The surface this nanobody covers is a patch of helices and neighboring loops on a Staphylococcus ATP-binding cassette domain-containing protein, with a mix of nonpolar, polar and acidic side chains.

Target sequence: MRLEDFSISINDLCIYNQANFEIKNNENILLTGPNGSGKSLLINLIRQKIKPDQGFIHITPSLKIGYFDQQNNNLTYRETPLNTLLALEGMTRSQAQTILAAFGFDQDKIIEPVAYLSMGEKSKLQFVLLFFSNPNLLILDEPTNYFDITTQDLIMDMIHSFSGQVLIVTHDQYLQSRFTATHWEVSNKQLHNLTLNQYRKTNTVDTLKLLDDYKTIDESGHFETEN

Starting nanobody: QVQLQESGGGLVQAGGSLRLSCAASGSISSINPMGWYRQAPGKEREFVATISSDGTTIYADSVKGRFTISRDNAKNTVYLQMNSLKPEDTAVYYCAVFKPTRPSRGGLYLYWGQGTQVTVSS

The predicted pose of the binder on its target:
Amino acid sequence: MRLEDFSISINDLCIYNQANFEIKNNENILLTGPNGSGKSLLINLIRQKIKPDQGFIHITPSLKIGYFDQQNNNLTYRETPLNTLLALEGMTRSQAQTILAAFGFDQDKIIEPVAYLSMGEKSKLQFVLLFFSNPNLLILDEPTNYFDITTQDLIMDMIHSFSGQVLIVTHDQYLQSRFTATHWEVSNKQLHNLTLNQYRKTNTVDTLKLLDDYKTIDESGHFETEN
Amino acid sequence: QVQLQESGGGLVQAGGSLRLSCAASGSISSINPMGWYRQAPGKEREFVATISSDGTTIYADSVKGRFTISRDNAKNTVYLQMNSLKPEDTAVYYCAVFKPTRPSRGGLYLYWGQGTQVTVSS
Repeated sequence: MRLEDFSISINDLCIYNQANFEIKNNENILLTGPNGSGKSLLINLIRQKIKPDQGFIHITPSLKIGYFDQQNNNLTYRETPLNTLLALEGMTRSQAQTILAAFGFDQDKIIEPVAYLSMGEKSKLQFVLLFFSNPNLLILDEPTNYFDITTQDLIMDMIHSFSGQVLIVTHDQYLQSRFTATHWEVSNKQLHNLTLNQYRKTNTVDTLKLLDDYKTIDESGHFETEN
Repeated sequence: QVQLQESGGGLVQAGGSLRLSCAASGSISSINPMGWYRQAPGKEREFVATISSDGTTIYADSVKGRFTISRDNAKNTVYLQMNSLKPEDTAVYYCAVFKPTRPSRGGLYLYWGQGTQVTVSS
């Protein structure tokens, strides 16, 4: 997926000005930046909740996004954890009970309203719901705010085995150290591929040659590789 | 690759006790939940007990108060202490290790042992 030369303003405040972003095949994304810099706005552009004022969004119709948010908006608080999982296609009662038990939900909790769960328990249930919904892009927005280190290790093991792609927004250095991804940073109304920029600095000649060979139709039509 | 080896099954009279053990080896650690399941003749495999990575224990209602699950993380071994056994507890008991991933069609990613027979006579 790719966002090309996009600009967007909110209440006359420019948030992005001719910015570029992409998720290449078979890569995970770590997204960082100051609070209020536009990380949530980028997520909403990716989710197609909003459109840019200028530029282009290139997203395949087959994209299925699982969005983990800090407010647990994927959960219906009147529902039970059990019924939440039973709504998934092909989920049996026995499977749902087994998944919930594996994540530390006791038999009494799984038949009581989600509203009675702690924030940590709600966050575990949200992650489980999204993971077993079979998305091809999983977006985790500040997930470490709700998980202890043991739960983080389990989630990272699951992410490592995930067949789709993952985008994580986090400031947590422990999670960052455990997550192999292309690092993108929001700053100065732009998006910066820090992984690519660091590669270019350490391999200036090879980086320039790679960039020339990699050039395609990214802009108005004239960056085909000439060598 | 996970290998599971169960032991401790057998024949016991009603009201008696048994202790099951399951040693796990291969690509697992204390973060992987472990549990016990059972299958009686003509029935589906059912949940018995699980111990989560944080040590939280979960039991099926039918065994609560009679069965106790525990784990030795240094040995990657899970135990099931079964007290006050009833004829209804007669089944093949399976050890399981959870390696939670998205489910395949019709199931969880569980690594299963070969099972150990528990027979409770009246």

Every structure here is computed, and every verdict on binding is read from those modelled interfaces rather than measured. Numbering runs sequentially along each chain, not by an antibody scheme. Replacements are always in the binder, and each trial is compared with the template, meaning the best design so far. The starting nanobody has no reliably predicted placement on the target.

So here's the deal with the first trial, P100L in CDR3: it is predicted to bind better. The nanobody now settles into a defined position, with Leu100 against the target's Leu154 and Met158. Leucine plausibly suits that greasy pair, and removing proline also frees the backbone. This becomes the template.

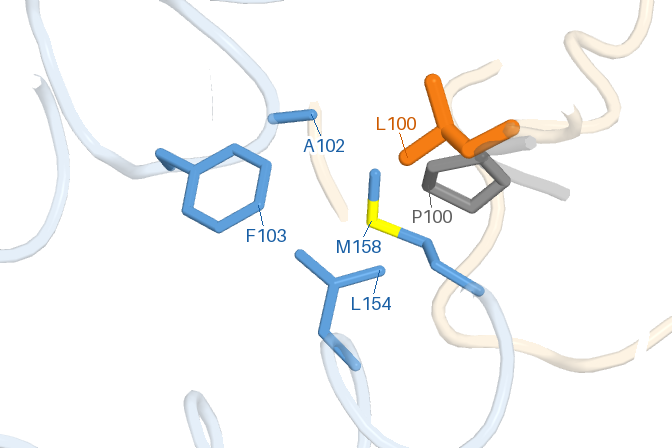
P100L near target Ala102, Phe103, Leu154 and Met158, with the old side chain gray, the new one orange and target residues blue. Only one of the repeated predictions is pictured each time, with dashes for its possible hydrogen bonds; only those that persist from model to model count as bonds in the text.

Next door, the T101G replacement enhances predicted affinity and is kept. Thr101 only grazes the target's Phe131, Phe132 and Ser161, whereas Gly101 forms a backbone-to-backbone hydrogen bond with target Phe162. Glycine's flexibility may allow that approach in this template.

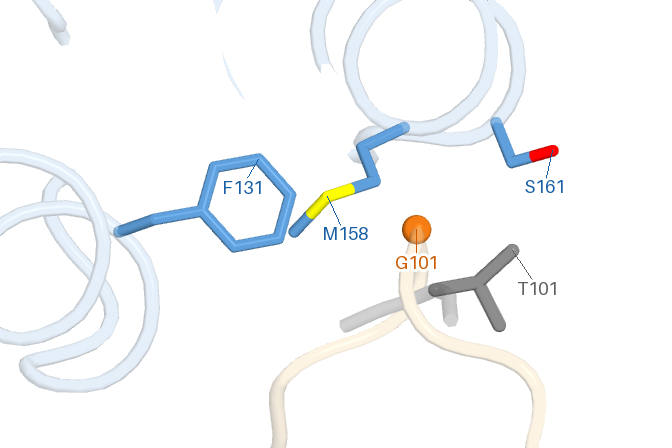
T101G beside target Phe131, Met158 and Ser161.

Trial 3 assesses the reversal L100P, and its modelled binding is far weaker than the template's. Leucine's contact with target Met158 goes, along with any dependable placement, so Gly101 cannot stand in for it. Leu100 stays.

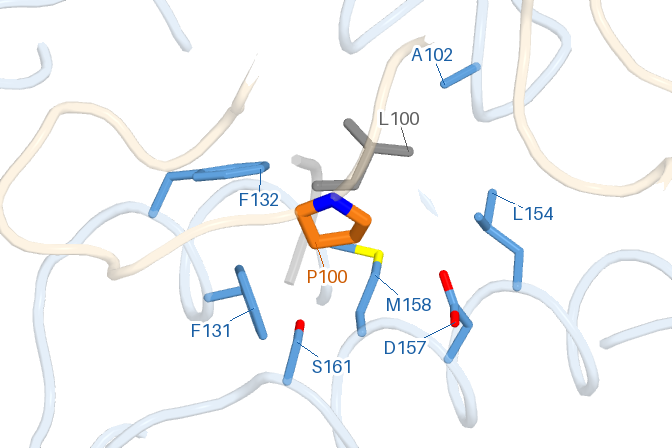
L100P with target Phe131, Leu154, Met158 and Ser161 around it.

Should the binder carry L100R, its predicted affinity falls sharply. Again no convincing complex forms. Arginine is long enough to reach target Met158, but its charge is probably unwelcome on that nonpolar spot.

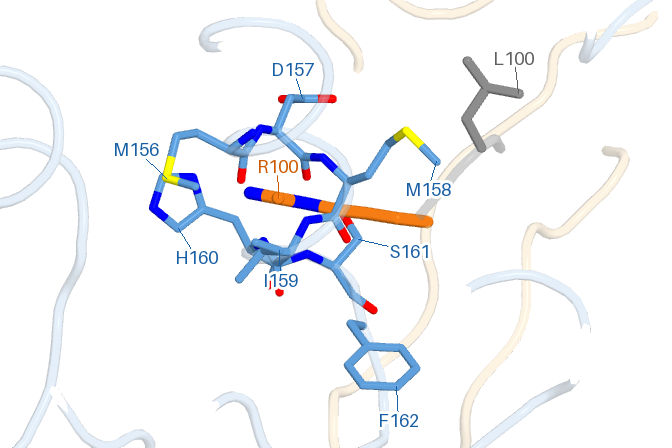
L100R laid onto the earlier design's pose, near target Asp157, Met158 and Ser161.

From what the model says, S52A with P103S likely enhances binding, and both are carried forward. In CDR2, Ala52 rests on target Ala101, which serine only brushed. Ser103 gives up proline's contacts with target Phe131, Phe132 and Phe162. Elsewhere, binder Tyr37 meets target Ser94, and binder Ile58 meets target Asp106 and Ile110. Better seating on the CDR2 side may outweigh the loss, but neither replacement can be credited alone.

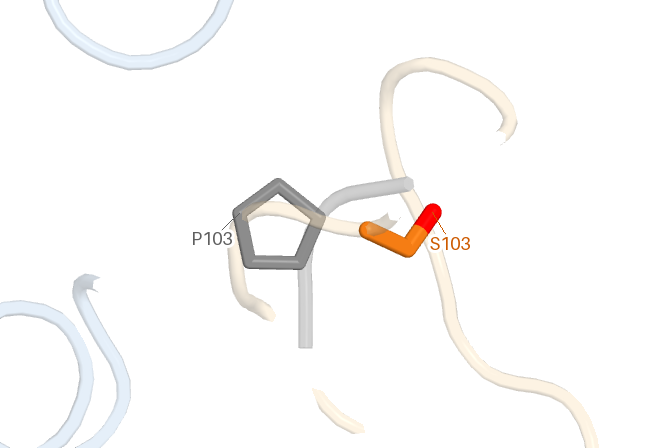
P103S, with the old binder laid onto the new pose and no target residue close enough to draw.

Modelling L100N suggests poorer binding, so the template stands. Asn100 keeps the backbone hydrogen bond to target Ser161 and adds one to the backbone of Met158, but leaves Leu154. The binder shifts, and its Tyr37 loses target Ser94. New polar contacts apparently do not repay the lost hydrophobic fit.

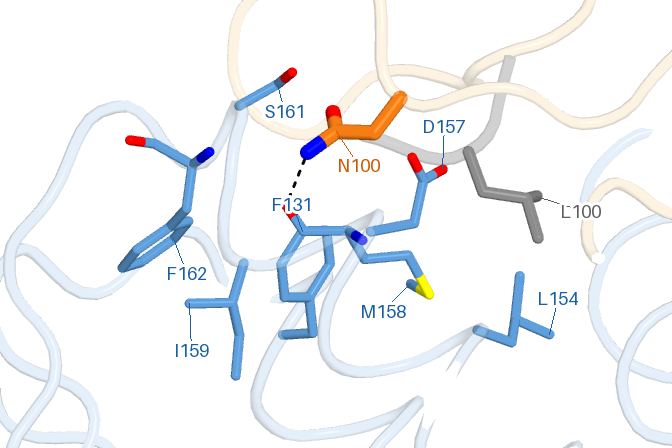
L100N among target Leu154, Asp157, Met158 and Ser161.

Here's the deal with I58Q, G106D and L108K together: predicted binding is far worse, and they are dropped. Gln58 hydrogen-bonds to the backbone of target Phe105 and Asp106 but loses isoleucine's contacts with Gln97 and Ile110. Lys108 abandons the target's Gln95, Thr98 and Ile99, where leucine lay, and the binder's new Asp106 finds no lasting partner. The nanobody shifts, again parting from target Ser94. Making two hydrophobic contact residues polar is a plausible cause, though the blame cannot be divided.

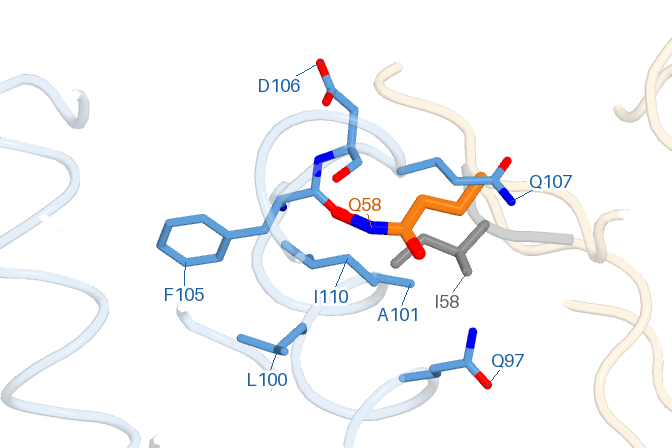
I58Q near target Gln97, Phe105, Asp106 and Ile110.

The L110T replacement in CDR3 raises predicted affinity and joins the template. Neither leucine nor threonine holds a contact with the target here, so the contacts do not explain the gain.

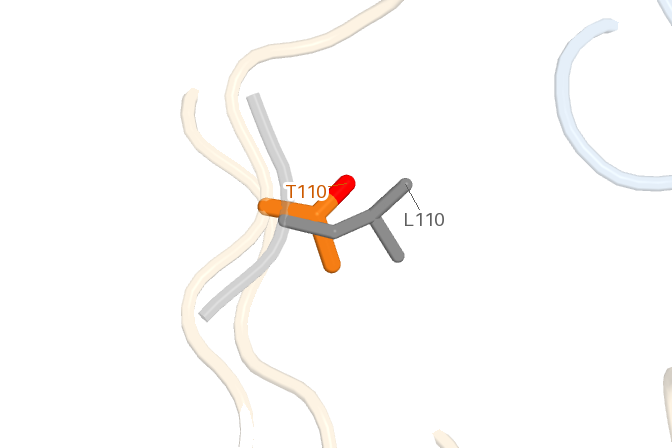
L110T, with no target residue near enough to be drawn.

For L100Y, the computed binding is weaker than the template's. Tyr100 still reaches target Leu154 and Met158, trades Ile99 for Ala102, and makes a backbone hydrogen bond to Ser161. The contacts look reasonable, so perhaps the rigid ring and its hydroxyl simply fit less well. Leucine is retained.

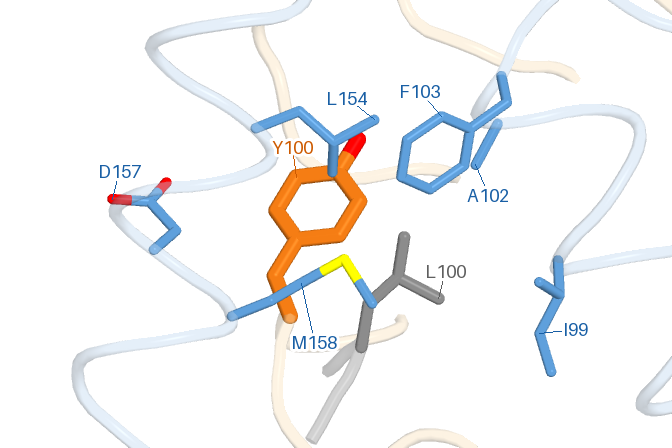
L100Y beside target Ile99, Ala102, Leu154 and Met158.

Should the binder carry I31L, S53G and S104R, its affinity is expected to rise, and all three enter the template. In CDR1, Leu31 keeps isoleucine's contacts with target Leu154 and Asp157 and extends to Asp153. Position 53 stays clear of the target, while Arg104 skims target Asn134, which binder Arg102 now leaves. Broader coverage by Leu31 could be the reason, but this trial does not isolate it.

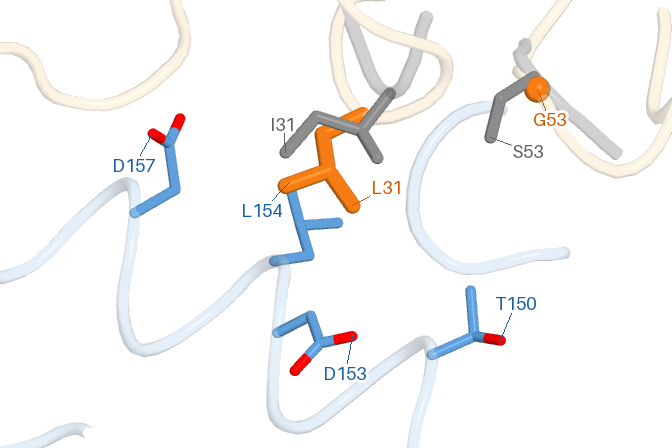
I31L and S53G, with target Thr150, Asp153, Leu154 and Asp157.

According to the model, L31F with I58T and F98V likely diminishes binding, so none is kept. Phe31 loses target Asp157, while Val98 still touches target Thr98. Thr58 hydrogen-bonds to target Gln97 but no longer spans Ala101, Asp106, Gln107 and Ile110. Binder Thr50 gains a hydrogen bond to target Thr98, and binder Tyr37 loses Ser94. The shrunken footprint at 58 is one suspect among several.

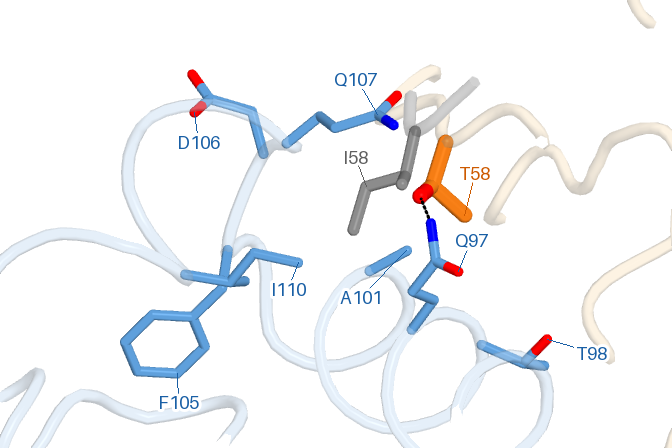
I58T facing target Gln97, Ala101, Asp106 and Ile110.

Modelling T56D, S103P and G107T points to much poorer binding, with no trustworthy placement, and the template is unchanged. Thr56 lies against the target's Ala101, Gly104 and Asp106, so an aspartate there could be repelled by Asp106. Gly107 sits at the edge of target Gly90 and Gln95, where threonine might crowd the loop. Ser103 has no stable contact to lose, and earlier templates dock with proline there. The culprit remains uncertain.

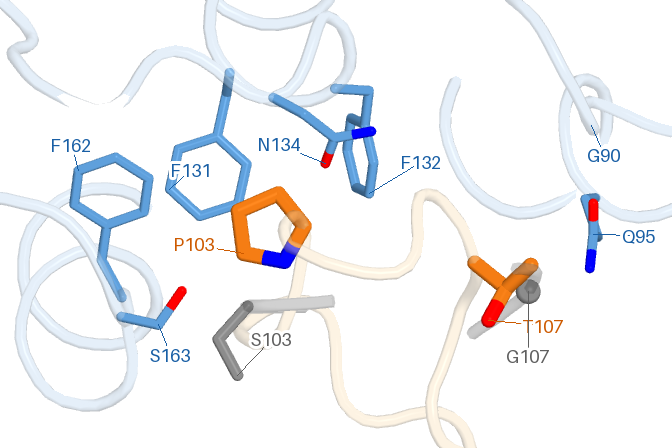
S103P and G107T near target Gly90, Gln95, Phe131 and Phe132.

With T50Q in CDR2, the deal is that predicted binding gets far worse. Gln50 stays against target Thr98 and even adds a hydrogen bond to it. However, binder Tyr37 and Phe47 lose their packing against target Ser94, and binder Thr56 leaves target Asp106. The longer side chain seems to prop the surfaces apart, so Thr50 stays.

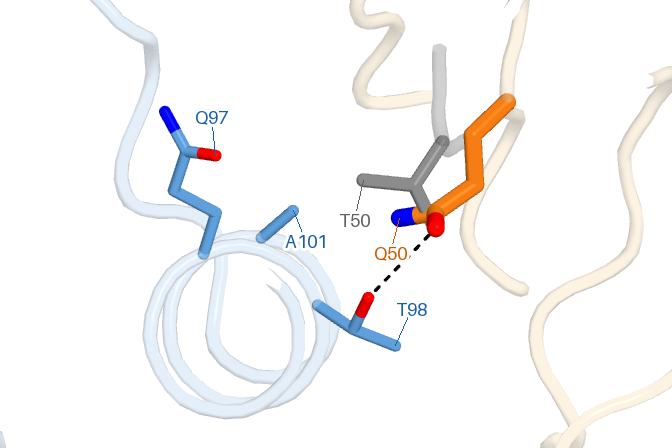
T50Q beside target Gln97, Thr98 and Ala101.

The G101T replacement is about neutral for predicted affinity and is not adopted. Both residues only skirt the area of target Phe131 and Ser161, and small contact gains elsewhere come with binder Leu31 losing target Asp153. Glycine no longer shows its hydrogen bond to Phe162 in this template, which may be why its earlier advantage has faded.

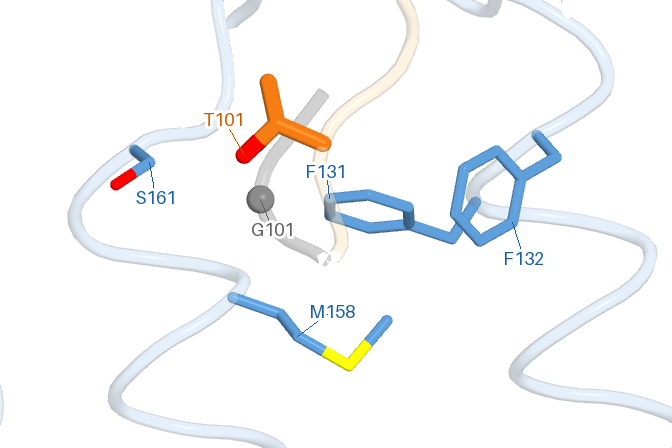
G101T near target Phe131, Phe132, Met158 and Ser161.

Next come F98L, L100R and G107Y, whose modelled binding is far weaker than the template's. The nanobody sits differently. Arg100 keeps target Leu154 but leaves Met158, turning to Phe103 and the backbone of Ala102. Tyr107 takes over the area around target Met158, and Leu98 touches target Thr98 and Ala102. The result fits the earlier trouble with Arg100, though the other replacements may contribute. All are discarded.

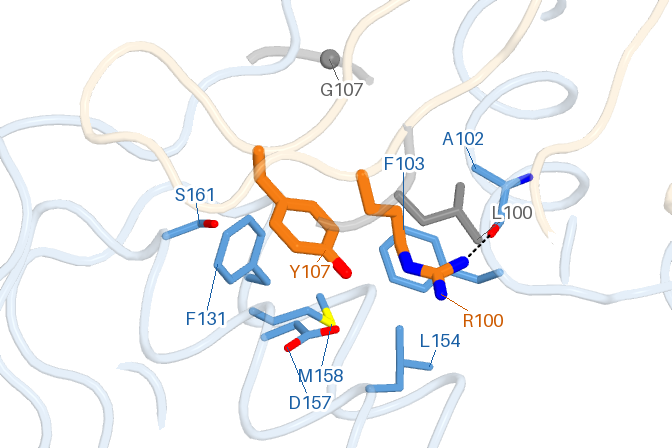
L100R and G107Y, with the old binder laid onto the new pose, near target Ala102, Phe103, Leu154 and Met158.

Should the binder carry R102M and L108Y, its predicted affinity holds about steady, and the template stays. Met102 loses arginine's packing and hydrogen bond at target Phe132, merely brushing Ser161. Tyr108 covers the same target residues as leucine: Gln95, Thr98, Ile99 and Phe132. Either the Arg102 contact is dispensable or something offsets its loss, such as the new hydrogen bonds from binder Thr50 and Gly106.

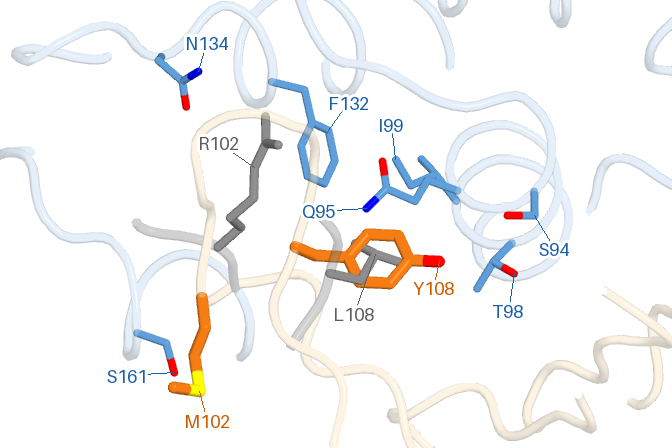
L108Y and R102M with target Gln95, Thr98, Ile99, Phe132 and Ser161.

The model says G101T with L108I likely has little effect on binding, and neither is kept. Thr101 again makes only glancing contact, and Ile108 preserves leucine's target partners. Since G101T alone is neutral, isoleucine looks like an even swap at 108.

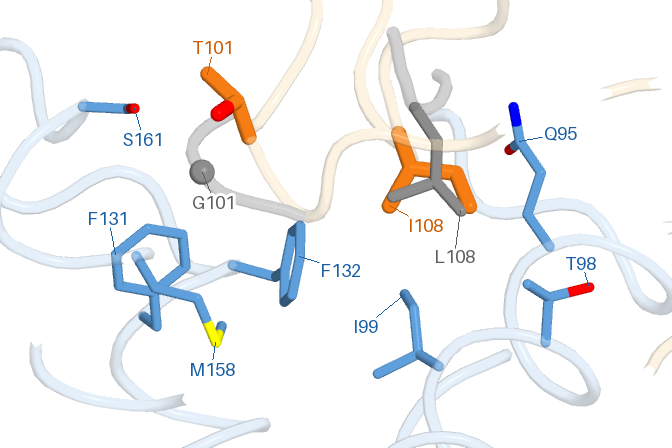
L108I and G101T near target Gln95, Ile99, Phe131 and Phe132.

The best design overall is the template from trial 10, carrying I31L, S52A, S53G, P100L, T101G, P103S, S104R and L110T. It has a confidently modelled interface and is predicted to bind far better than the start.

Final sequence: QVQLQESGGGLVQAGGSLRLSCAASGSISSLNPMGWYRQAPGKEREFVATIAGDGTTIYADSVKGRFTISRDNAKNTVYLQMNSLKPEDTAVYYCAVFKLGRSRRGGLYTYWGQGTQVTVSS

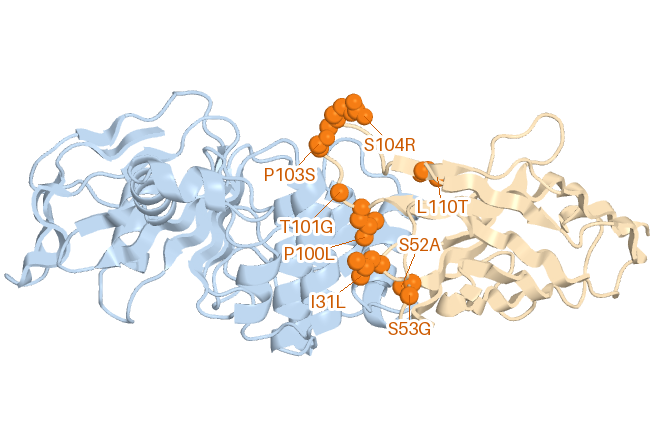
The whole final complex, with the target pale blue, the binder pale orange and side chains that differ from the start as orange spheres.

The predictions favor, most clearly, a medium-sized aliphatic residue at binder position 100, against target Leu154 and Met158. Leucine beats asparagine and tyrosine there, and beats proline and arginine by a wide margin. They also favor Leu31 along target Asp153, Leu154 and Asp157, Ile58 across the stretch from target Gln97 to Ile110, and a largely nonpolar residue at 108 (leucine, isoleucine or tyrosine) over target Gln95, Thr98, Ile99 and Phe132. Those preferences rest on combined replacements and are less certain.

Around target Thr98, which binder Pro33 and Phe98 also cover, the models prefer compact threonine at 50, apparently letting framework Tyr37 and Phe47 reach target Ser94. Positions 101 and 102 look more forgiving. Avoid glutamine at 50, and be wary of charge at 108 or an acid at 56. Above all, the predictions discourage gaining a hydrogen bond at the cost of close packing, since designs that do so at 50, 58 or 100 all come out weaker in the models.